Mutations in a nanobody directed at RsfS

The target is ribosomal silencing factor RsfS from Actinomycetota.

Target sequence: MPASTKSRHLAQLAAEAALDKLATDVTLIDVSSRFPLADMFVIASAANHRQVKAVCEGIEKALSAEGVKPLNREGQSDSHWILLDYEEIVVHVQLAEDRDYYSIERLWKDCPIEVVNG

Starting nanobody sequence, numbered sequentially like the target: QVQLQESGGGLVQPGGSLRLSCAASGFTLSNAYMSWVRQAPEKGLEWVSTIRARSGSTYYKDSVKGRFTVSRDNAKNTLYLQMNSLKPEDAAQYYCARLRRGQITETDLGIDLRGQGTQVTVSS

This is the structural model for those sequences.
């Protein structure tokens, strides 16, 4: 079953907020047909630790303006990556140097994948 | 202690109904992703249904859609599975399971807690 209009909207907002903070390789994956725990993944890369945090803060601010808060927030202590769990969407922002682009696409190759501004 | 206890299984005729219950203790159901899974003899665990934590949105395996309903009562911290129009192929040990949120690099549902299960038998 394809991702809901709400889930796609939230994912798009997160992607736009990430791009506003100069994230790279911003990618949307519609996992709704294969994964019951989320509809959309939003993946973004950042050049350094400060940018990882800034991208996440930008996403949180944009989604908070829509009244949406994360259910969970996870991350490494040195900010190599941060995961924002919004239930319908899951946001993962990581250092570009740590990104395994081919592994993510390989895992979800049967799902619709969209590179934003890419 | 953190635990899940299933109940409500039994023997039912084809076309009959059963309501399974899963009492949770030691954690709050509305903070967790919860699923029903089942295991028939000589088969692996099969996903049946999921209820998401915050939204309470429900998802079903195609073969049970329209016949099964997952729900929860947050005040009783109890998960339910209403099973209608039961078929012989529904016979199994049914488990409720709490799922961990996996990383986006994993495709498996990660069960971090389940009960002992409750048996559903459908006999003609």
């Amino acid at each position: 079953m394809p991702a809901s209009t709400k889930s796609r909207h939230l994912a798009q907002l997160a992607a736009e907020a990430a791009l506003d903070k100069l994230a790279t390789d911003v990618t949307l994956i519609d996992v709704s047909s294969r994964f019951p725990l989320a509809d959309m993944f939003v993946i973004a890369s950042a050049a350094n630790h400060r940018q990882v945090k800034a991208v996440c803060e930008g996403i949180e601010k944009a989604l908070s303006a829509e009244g949406v808060k994360p259910l969970n927030r996870e991350g490494q202590s040195d900010s190599h990556w941060i995961l924002l769990d919004y239930e319908e969407i899951v946001v993962h922002v990581q250092l570009a140097e740590d990104r395994d682009y081919y592994s993510i696409e390989r895992l979800w190759k049967d799902c619709p994948i969209e590179v934003v501004n890419g | 202690q953190v635990q899940l206890q299933e109940s409500g299984g039994g023997l039912v005729q084809p076309g009959g109904s059963l309501r399974l219950s899963c009492a949770a203790s030691g954690f709050t159901l509305s903070n967790a992703y919860m699923s029903w899974v089942r295991q028939a003899p000589e088969k692996g665990l099969e996903w049946v249904s999921t209820i998401r934590a915050r939204s309470g949105s429900t998802y079903y395996k195609d073969s049970v859609k329209g016949r099964f309903t997952v729900s929860r009562d947050n005040a009783k911290n109890t998960l339910y599975l209403q099973m209608n129009s039961l078929k012989p192929e529904d016979a199994a040990q049914y488990y409720c399971a709490r799922l961990r949120r996996g990383q986006i690099t994993e495709t498996d549902l990660g069960i971090d807690l389940r009960g002992q299960g409750t048996q559903v038998t459908v006999s003609s």

All structures and effects on binding described here are computational predictions, not laboratory measurements.

1. With Y33H/Q103H, the binder is predicted to end up binding worse. Binder Y33, in CDR1, rests against target L37, L71 and E87 and hydrogen-bonds to D85, whereas binder Q103, in CDR3, has no lasting contact. The variant cannot be placed reliably on the target. Loss of the tyrosine contacts is a plausible cause, but the two mutations are not separated. The starting design is retained.

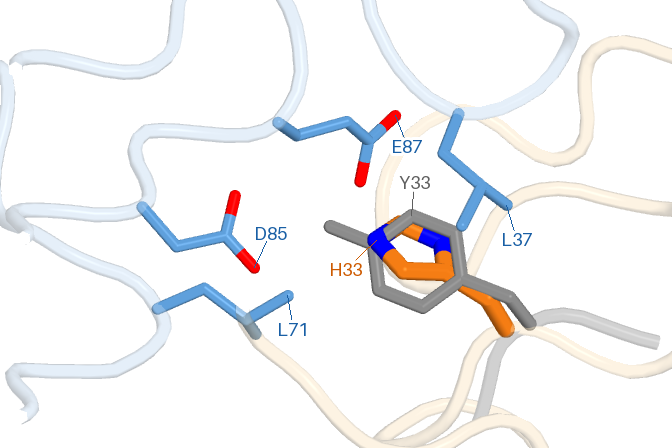
Y33H is shown with target L37, L71, D85 and E87, with the old side chain gray, the new one orange and the target residues blue. These views use one predicted model apiece and draw its polar contacts as dashes; the description keeps to bonds found in a majority of the models.

2. Introduced into this binder, S55Y/Q103L is a predicted setback for binding. Binder S55, in CDR2, hydrogen-bonds to target E87 through both its backbone and its side chain, while binder Q103 has no steady partner. No dependable complex emerges. Tyrosine keeps a hydroxyl but probably holds it too far out to replace that of serine, although Q103L may also contribute. Neither mutation is kept.

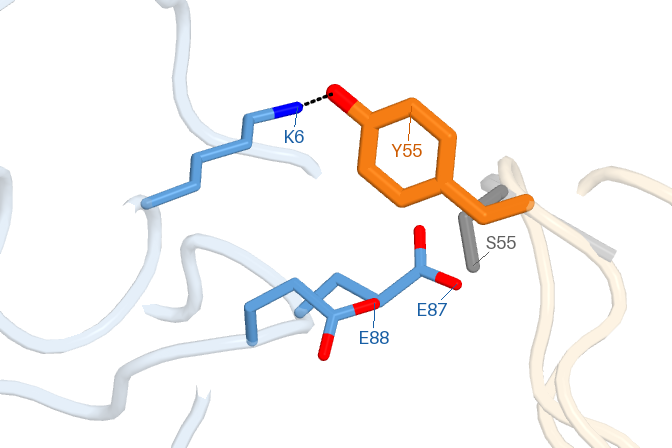
S55Y is shown with target K6, E87 and E88.

3. A53P/T105W renders the binder far more potent at binding the target, according to the prediction. In CDR2, the backbone hydrogen bond from A53 to target E87 gives way to packing by proline, which has no amide hydrogen to donate but may stiffen the loop. In CDR3, T105 only grazes target I104 and L107, whereas tryptophan lies against target W81 and H92. Either mutation could account for the gain, and both are carried forward.

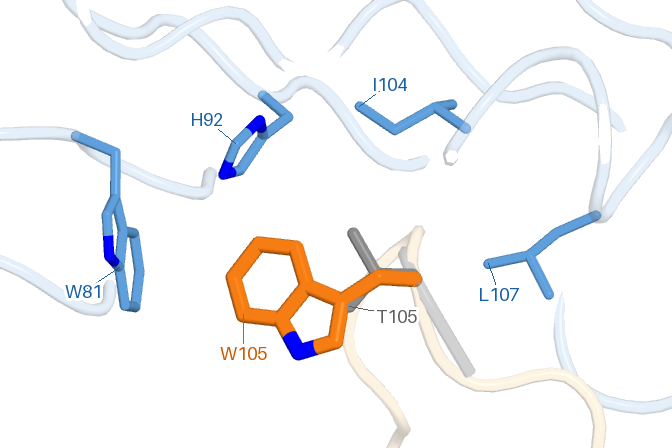
T105W is shown with target W81, H92, I104 and L107.

4. Following Y33N/R101I, the target is expected to be bound better than by the best design so far. Binder N33 keeps the contact with target L37 and the hydrogen bond to D85, but no longer touches E87. In CDR3, I101 gives up the arginine's salt bridge with target D85, still packs against L83 and D85, and adds F35, L37, V90 and a backbone hydrogen bond to E74. This largely nonpolar patch plausibly suits isoleucine, although the trial does not isolate that mutation. Other contacts adjust: binder T50 reaches target L37, for example, while binder I104 leaves target F41 and I43. Both mutations are kept.

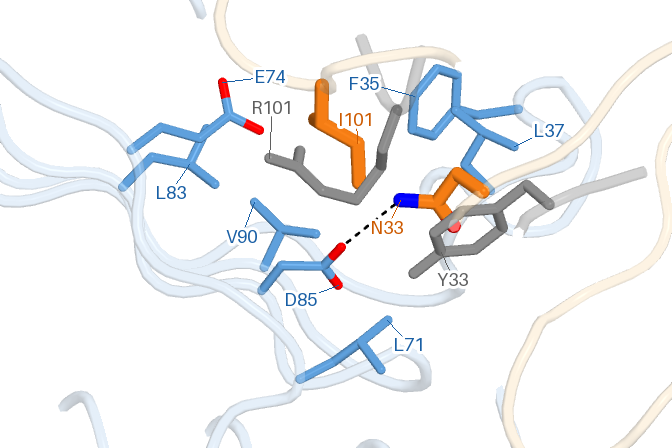
R101I and Y33N are shown with target F35, L37, L71, E74, L83, D85 and V90.

5. The computed effect of N33W/T50F on binding is strongly unfavorable. Binder N33 contacts target L37 and D85, and T50 in CDR2 sits against target P36 and L37. The variant has no credible placement. Two large aromatic groups may crowd this target loop, but their separate effects are unknown. The pair is discarded.

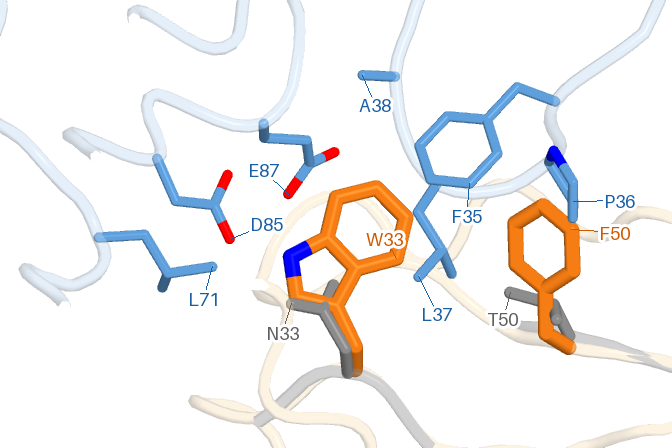
N33W/T50F is laid onto the earlier design's pose, with target F35, P36, L37, A38, L71, D85 and E87.

6. As for R100N, the modelled binder ends up binding worse. R100 in CDR3 lies against target E74, which asparagine scarcely reaches. Hydrogen bonds also disappear between binder N33 and target D85, binder R54 and target P70, and binder I101 and target E74. A long, positive side chain beside the glutamate may help to seat the loop, and R100 stays.

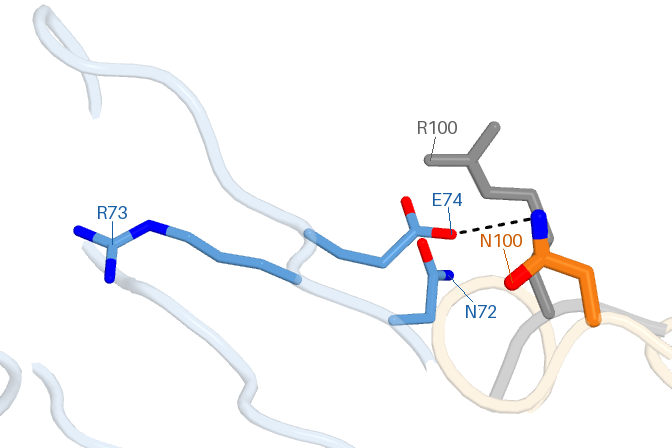
R100N is shown with target N72, R73 and E74.

7. In this binder, R54S is a large setback for predicted binding. R54 in CDR2 hydrogen-bonds to the backbone of target K69 and P70, packs against L71 and E87, and bonds to E87 through its own backbone. The serine variant yields no trustworthy complex, presumably because so short a side chain cannot reproduce the arginine's reach. The mutation is dropped.

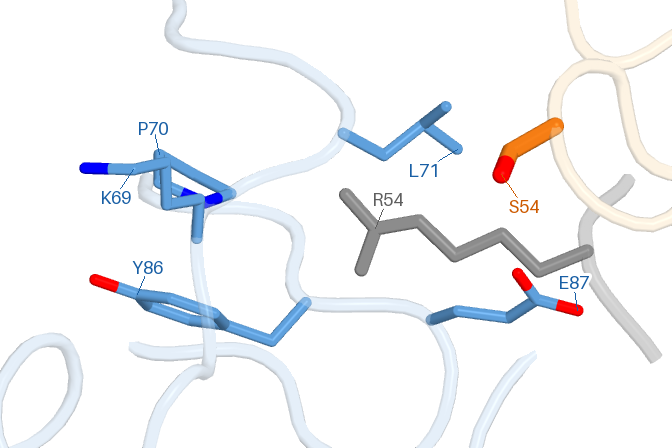
R54S is shown with target K69, P70, L71, Y86 and E87.

8. I101A is predicted to render the binder less potent at binding the target. Isoleucine covers target F35, L37, L83, D85 and V90, whereas alanine touches only V90 and loses the backbone hydrogen bond to E74. Binder N33 also loses its bond to target D85, and binder T50 its contact with target L37. A methyl group appears too small to fill the patch, and I101 is retained.

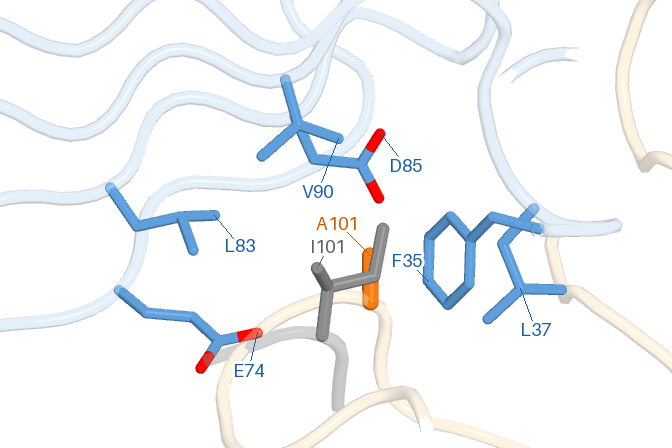
I101A is shown with target F35, L37, E74, L83, D85 and V90.

9. After R54N/R100Y, the target is expected to be bound far worse than by the best design so far. The pair removes the arginine that bonds to the backbone of target K69 and P70 and the one beside target E74. The new contacts cannot be modelled with confidence. The result agrees with the earlier single mutations at these positions, and both arginines stay.

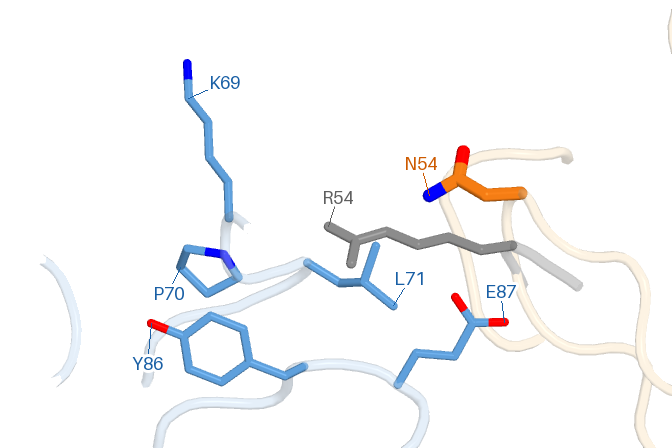
R54N is shown with target K69, P70, L71, Y86 and E87.

10. For R52Y/I104Y, the predicted effect on binding is highly unfavorable. R52 in CDR2 hydrogen-bonds to the backbone of target P36 and A38, packs against L37, A38 and E87, and forms a salt bridge with D39. Binder I104, in CDR3, touches target F35. No reliable arrangement is found for the variant. Tyrosine cannot supply the charge of R52, a likely cause, though added bulk at binder position 104 may matter too. Neither mutation is adopted.

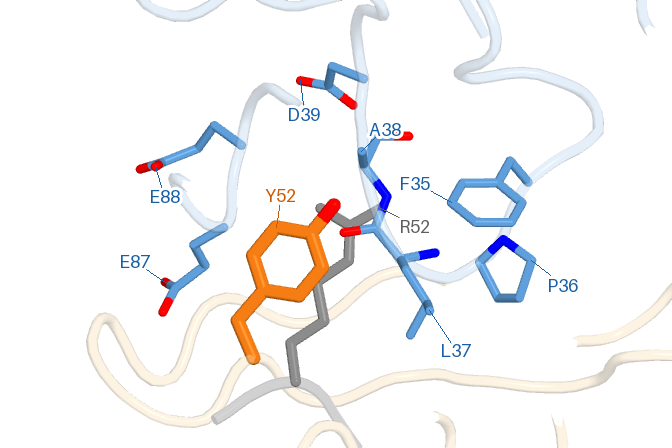
R52Y is shown with target F35, P36, L37, A38, D39, E87 and E88.

11. With R54K/I101V, the binder ends up with far worse computed binding. Binder K54 keeps the bonds to target K69 and E87 and the packing against L71, but loses the bond to P70. Binder V101 keeps target F35, L37 and V90 but loses L83, D85 and the bond to E74. Binder N33 no longer bonds to target D85, and binder T50 leaves target P36 and L37. Conserving charge and hydrophobicity thus seems insufficient without the matching shape, although the loss cannot be apportioned. The pair is rejected.

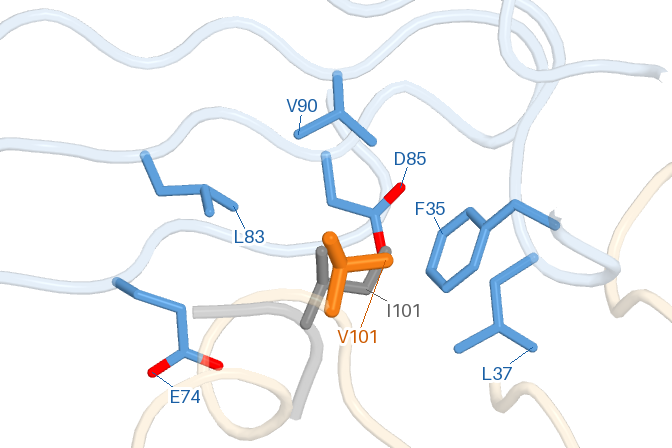
I101V is shown with target F35, L37, E74, L83, D85 and V90.

12. Introduced on its own, P53M is a major predicted setback for binding. Binder P53 rests against target L71, between two arginines that grip the target. The methionine variant cannot be positioned with confidence. Its longer side chain may not fit, and the loop may lose a useful constraint. Proline is kept.

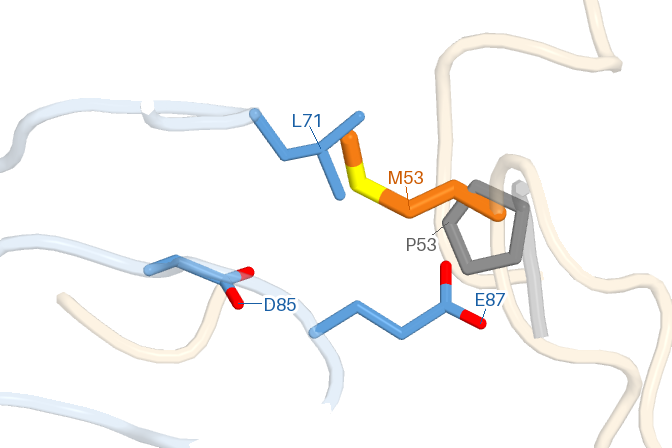
P53M is laid onto the earlier design's pose, with target L71, D85 and E87.

13. P53I leaves the binder far less potent in predicted binding. Isoleucine could in principle pack against target L71 as proline does, yet no convincing complex results. Since alanine and proline are both accommodated while methionine and isoleucine fare badly, the position appears to need a compact residue. P53 again stays.

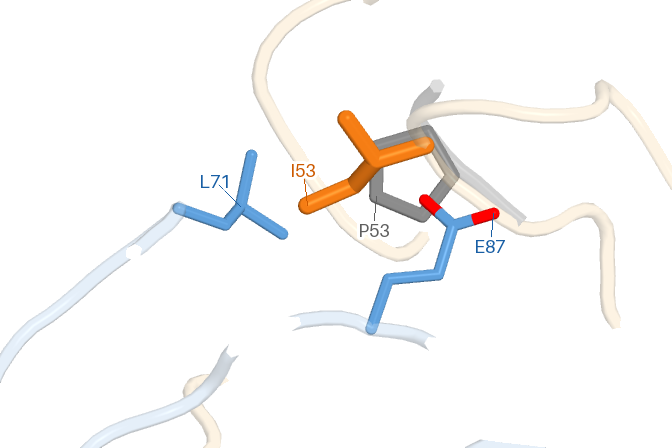
P53I is laid onto the earlier design's pose, with target L71 and E87.

14. Following R54D, the target is predicted to be bound far worse than by the best design so far. Aspartate makes no stable contact, probably because it is short, cannot donate hydrogen bonds to the carbonyls of target K69 and P70, and brings negative charge near E87. The binder shifts, so that its I104 meets target F41 and W108, while its N33 loses the bond to target D85 and its R52 loses target A38. R54 is retained.

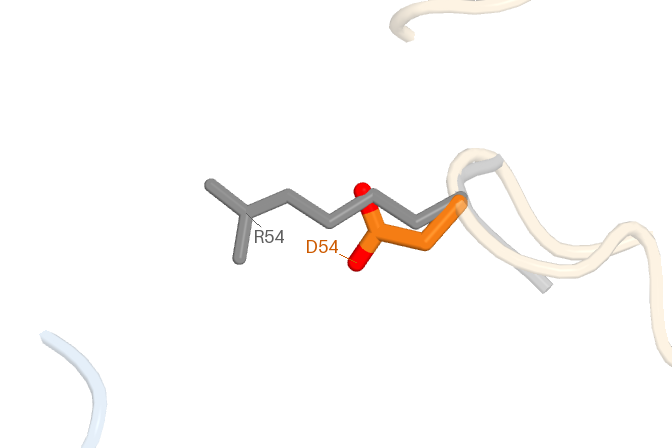
R54D is shown with the old binder laid onto the new pose.

15. The computed effect of W105T on binding is favorable. In the best design so far, binder W105 lies against target H92, I104 and L107, whereas the restored threonine only brushes L107. However, binder I101 gains target F41, and binder E106 gains target L107, so the smaller residue may let CDR3 settle more closely. This suggests that A53P drove the gain in trial 3, although the background has since changed. The reversion is carried forward.

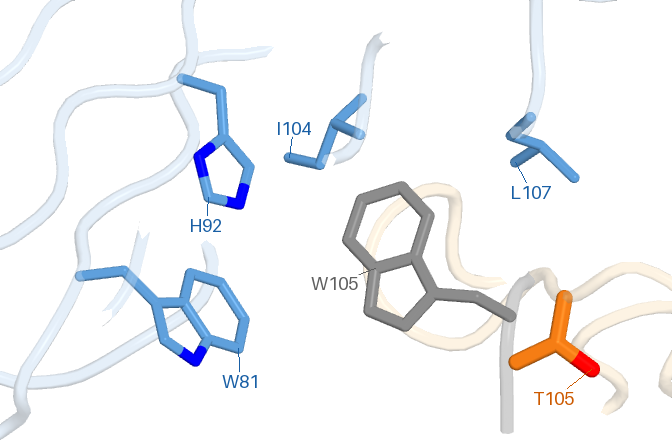
W105T is shown with target W81, H92, I104 and L107.

16. As for S55K, the binder is expected to end up binding far worse. The serine's hydrogen bonds to target E87 vanish, and lysine finds no steady partner despite its complementary charge. The binder moves: its R52 leaves the backbone of target P36 and bonds to L37, D85 and E87, while its N33 and T50 lose target L37 and P36, respectively. A short hydrogen-bond donor seems to matter more here than charge, and S55 stays.

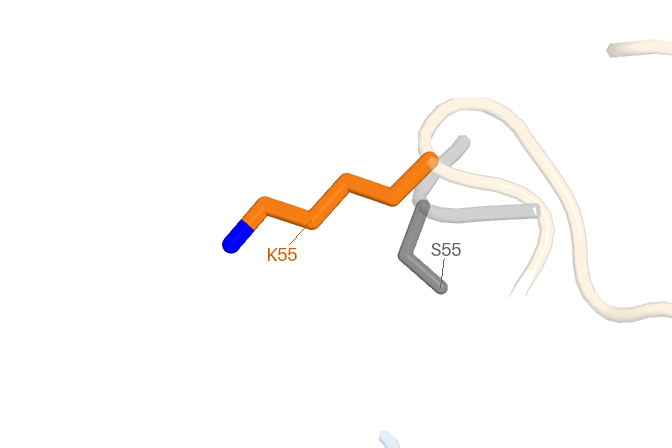
S55K is shown with the old binder laid onto the new pose.

17. Introduced into this binder, S55D is a large setback for modelled binding. Where serine hydrogen-bonds to target E87, aspartate places a negative charge close to E87 and E88, which probably repel it. Binder R54 also loses its bond to target P70, and binder I101 its contact with target F41. The mutation is not kept.

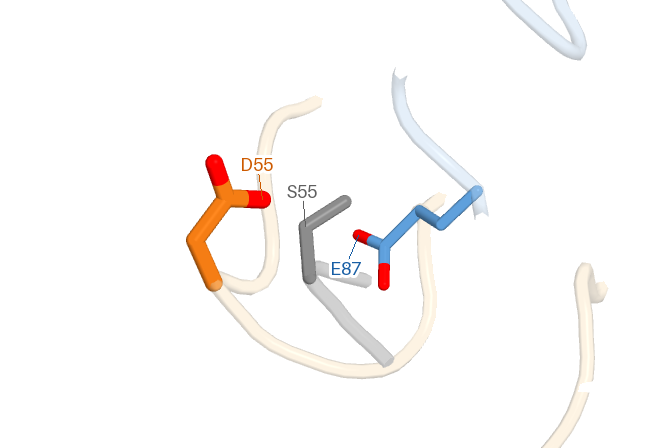
S55D is shown with target E87.

The best design overall comes from trial 15 and carries Y33N/A53P/R101I. It is predicted to bind far better than the starting design, and its interface is modelled with confidence.

Final sequence: QVQLQESGGGLVQPGGSLRLSCAASGFTLSNANMSWVRQAPEKGLEWVSTIRPRSGSTYYKDSVKGRFTVSRDNAKNTLYLQMNSLKPEDAAQYYCARLRIGQITETDLGIDLRGQGTQVTVSS

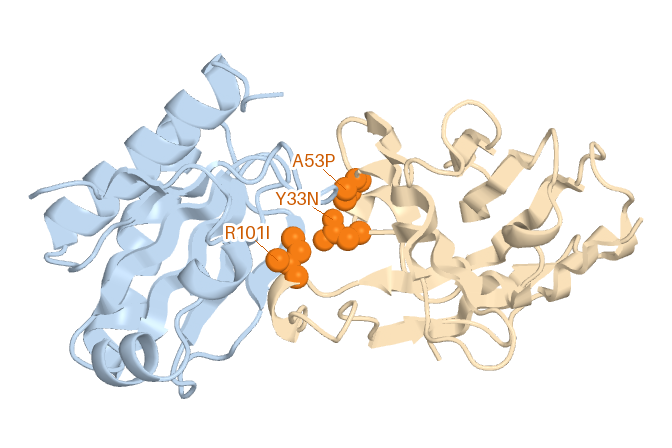
The whole final complex is shown with the target pale blue, the binder pale orange and the side chains that differ from the start as orange spheres.

The predictions favor a binder whose CDR2 closely matches the target's exposed backbone and acidic loop residues. Binder R52 bonds to target P36, A38 and D39, binder R54 reaches the backbone of target K69 and P70, and a compact proline sits between the two arginines. The short hydroxyl side chain of binder S55 bonds to target E87. Nearby, binder N33 hydrogen-bonds to target D85, and binder W47, T50, Y59 and L99 surround target P36 and L37.

In CDR3, the predictions favor isoleucine at position 101 to fill the nonpolar patch of target F35, L37, F41, L83 and V90, arginine at 100 beside target E74, and threonine over tryptophan at 105. They argue against replacing the interface arginines, shrinking residue 101, enlarging residue 53 or placing a charge of either sign at 55. Aromatic residues at binder positions 50, 55 and 104 also accompany poorer predicted binding, though only in paired mutations that leave their individual effects uncertain.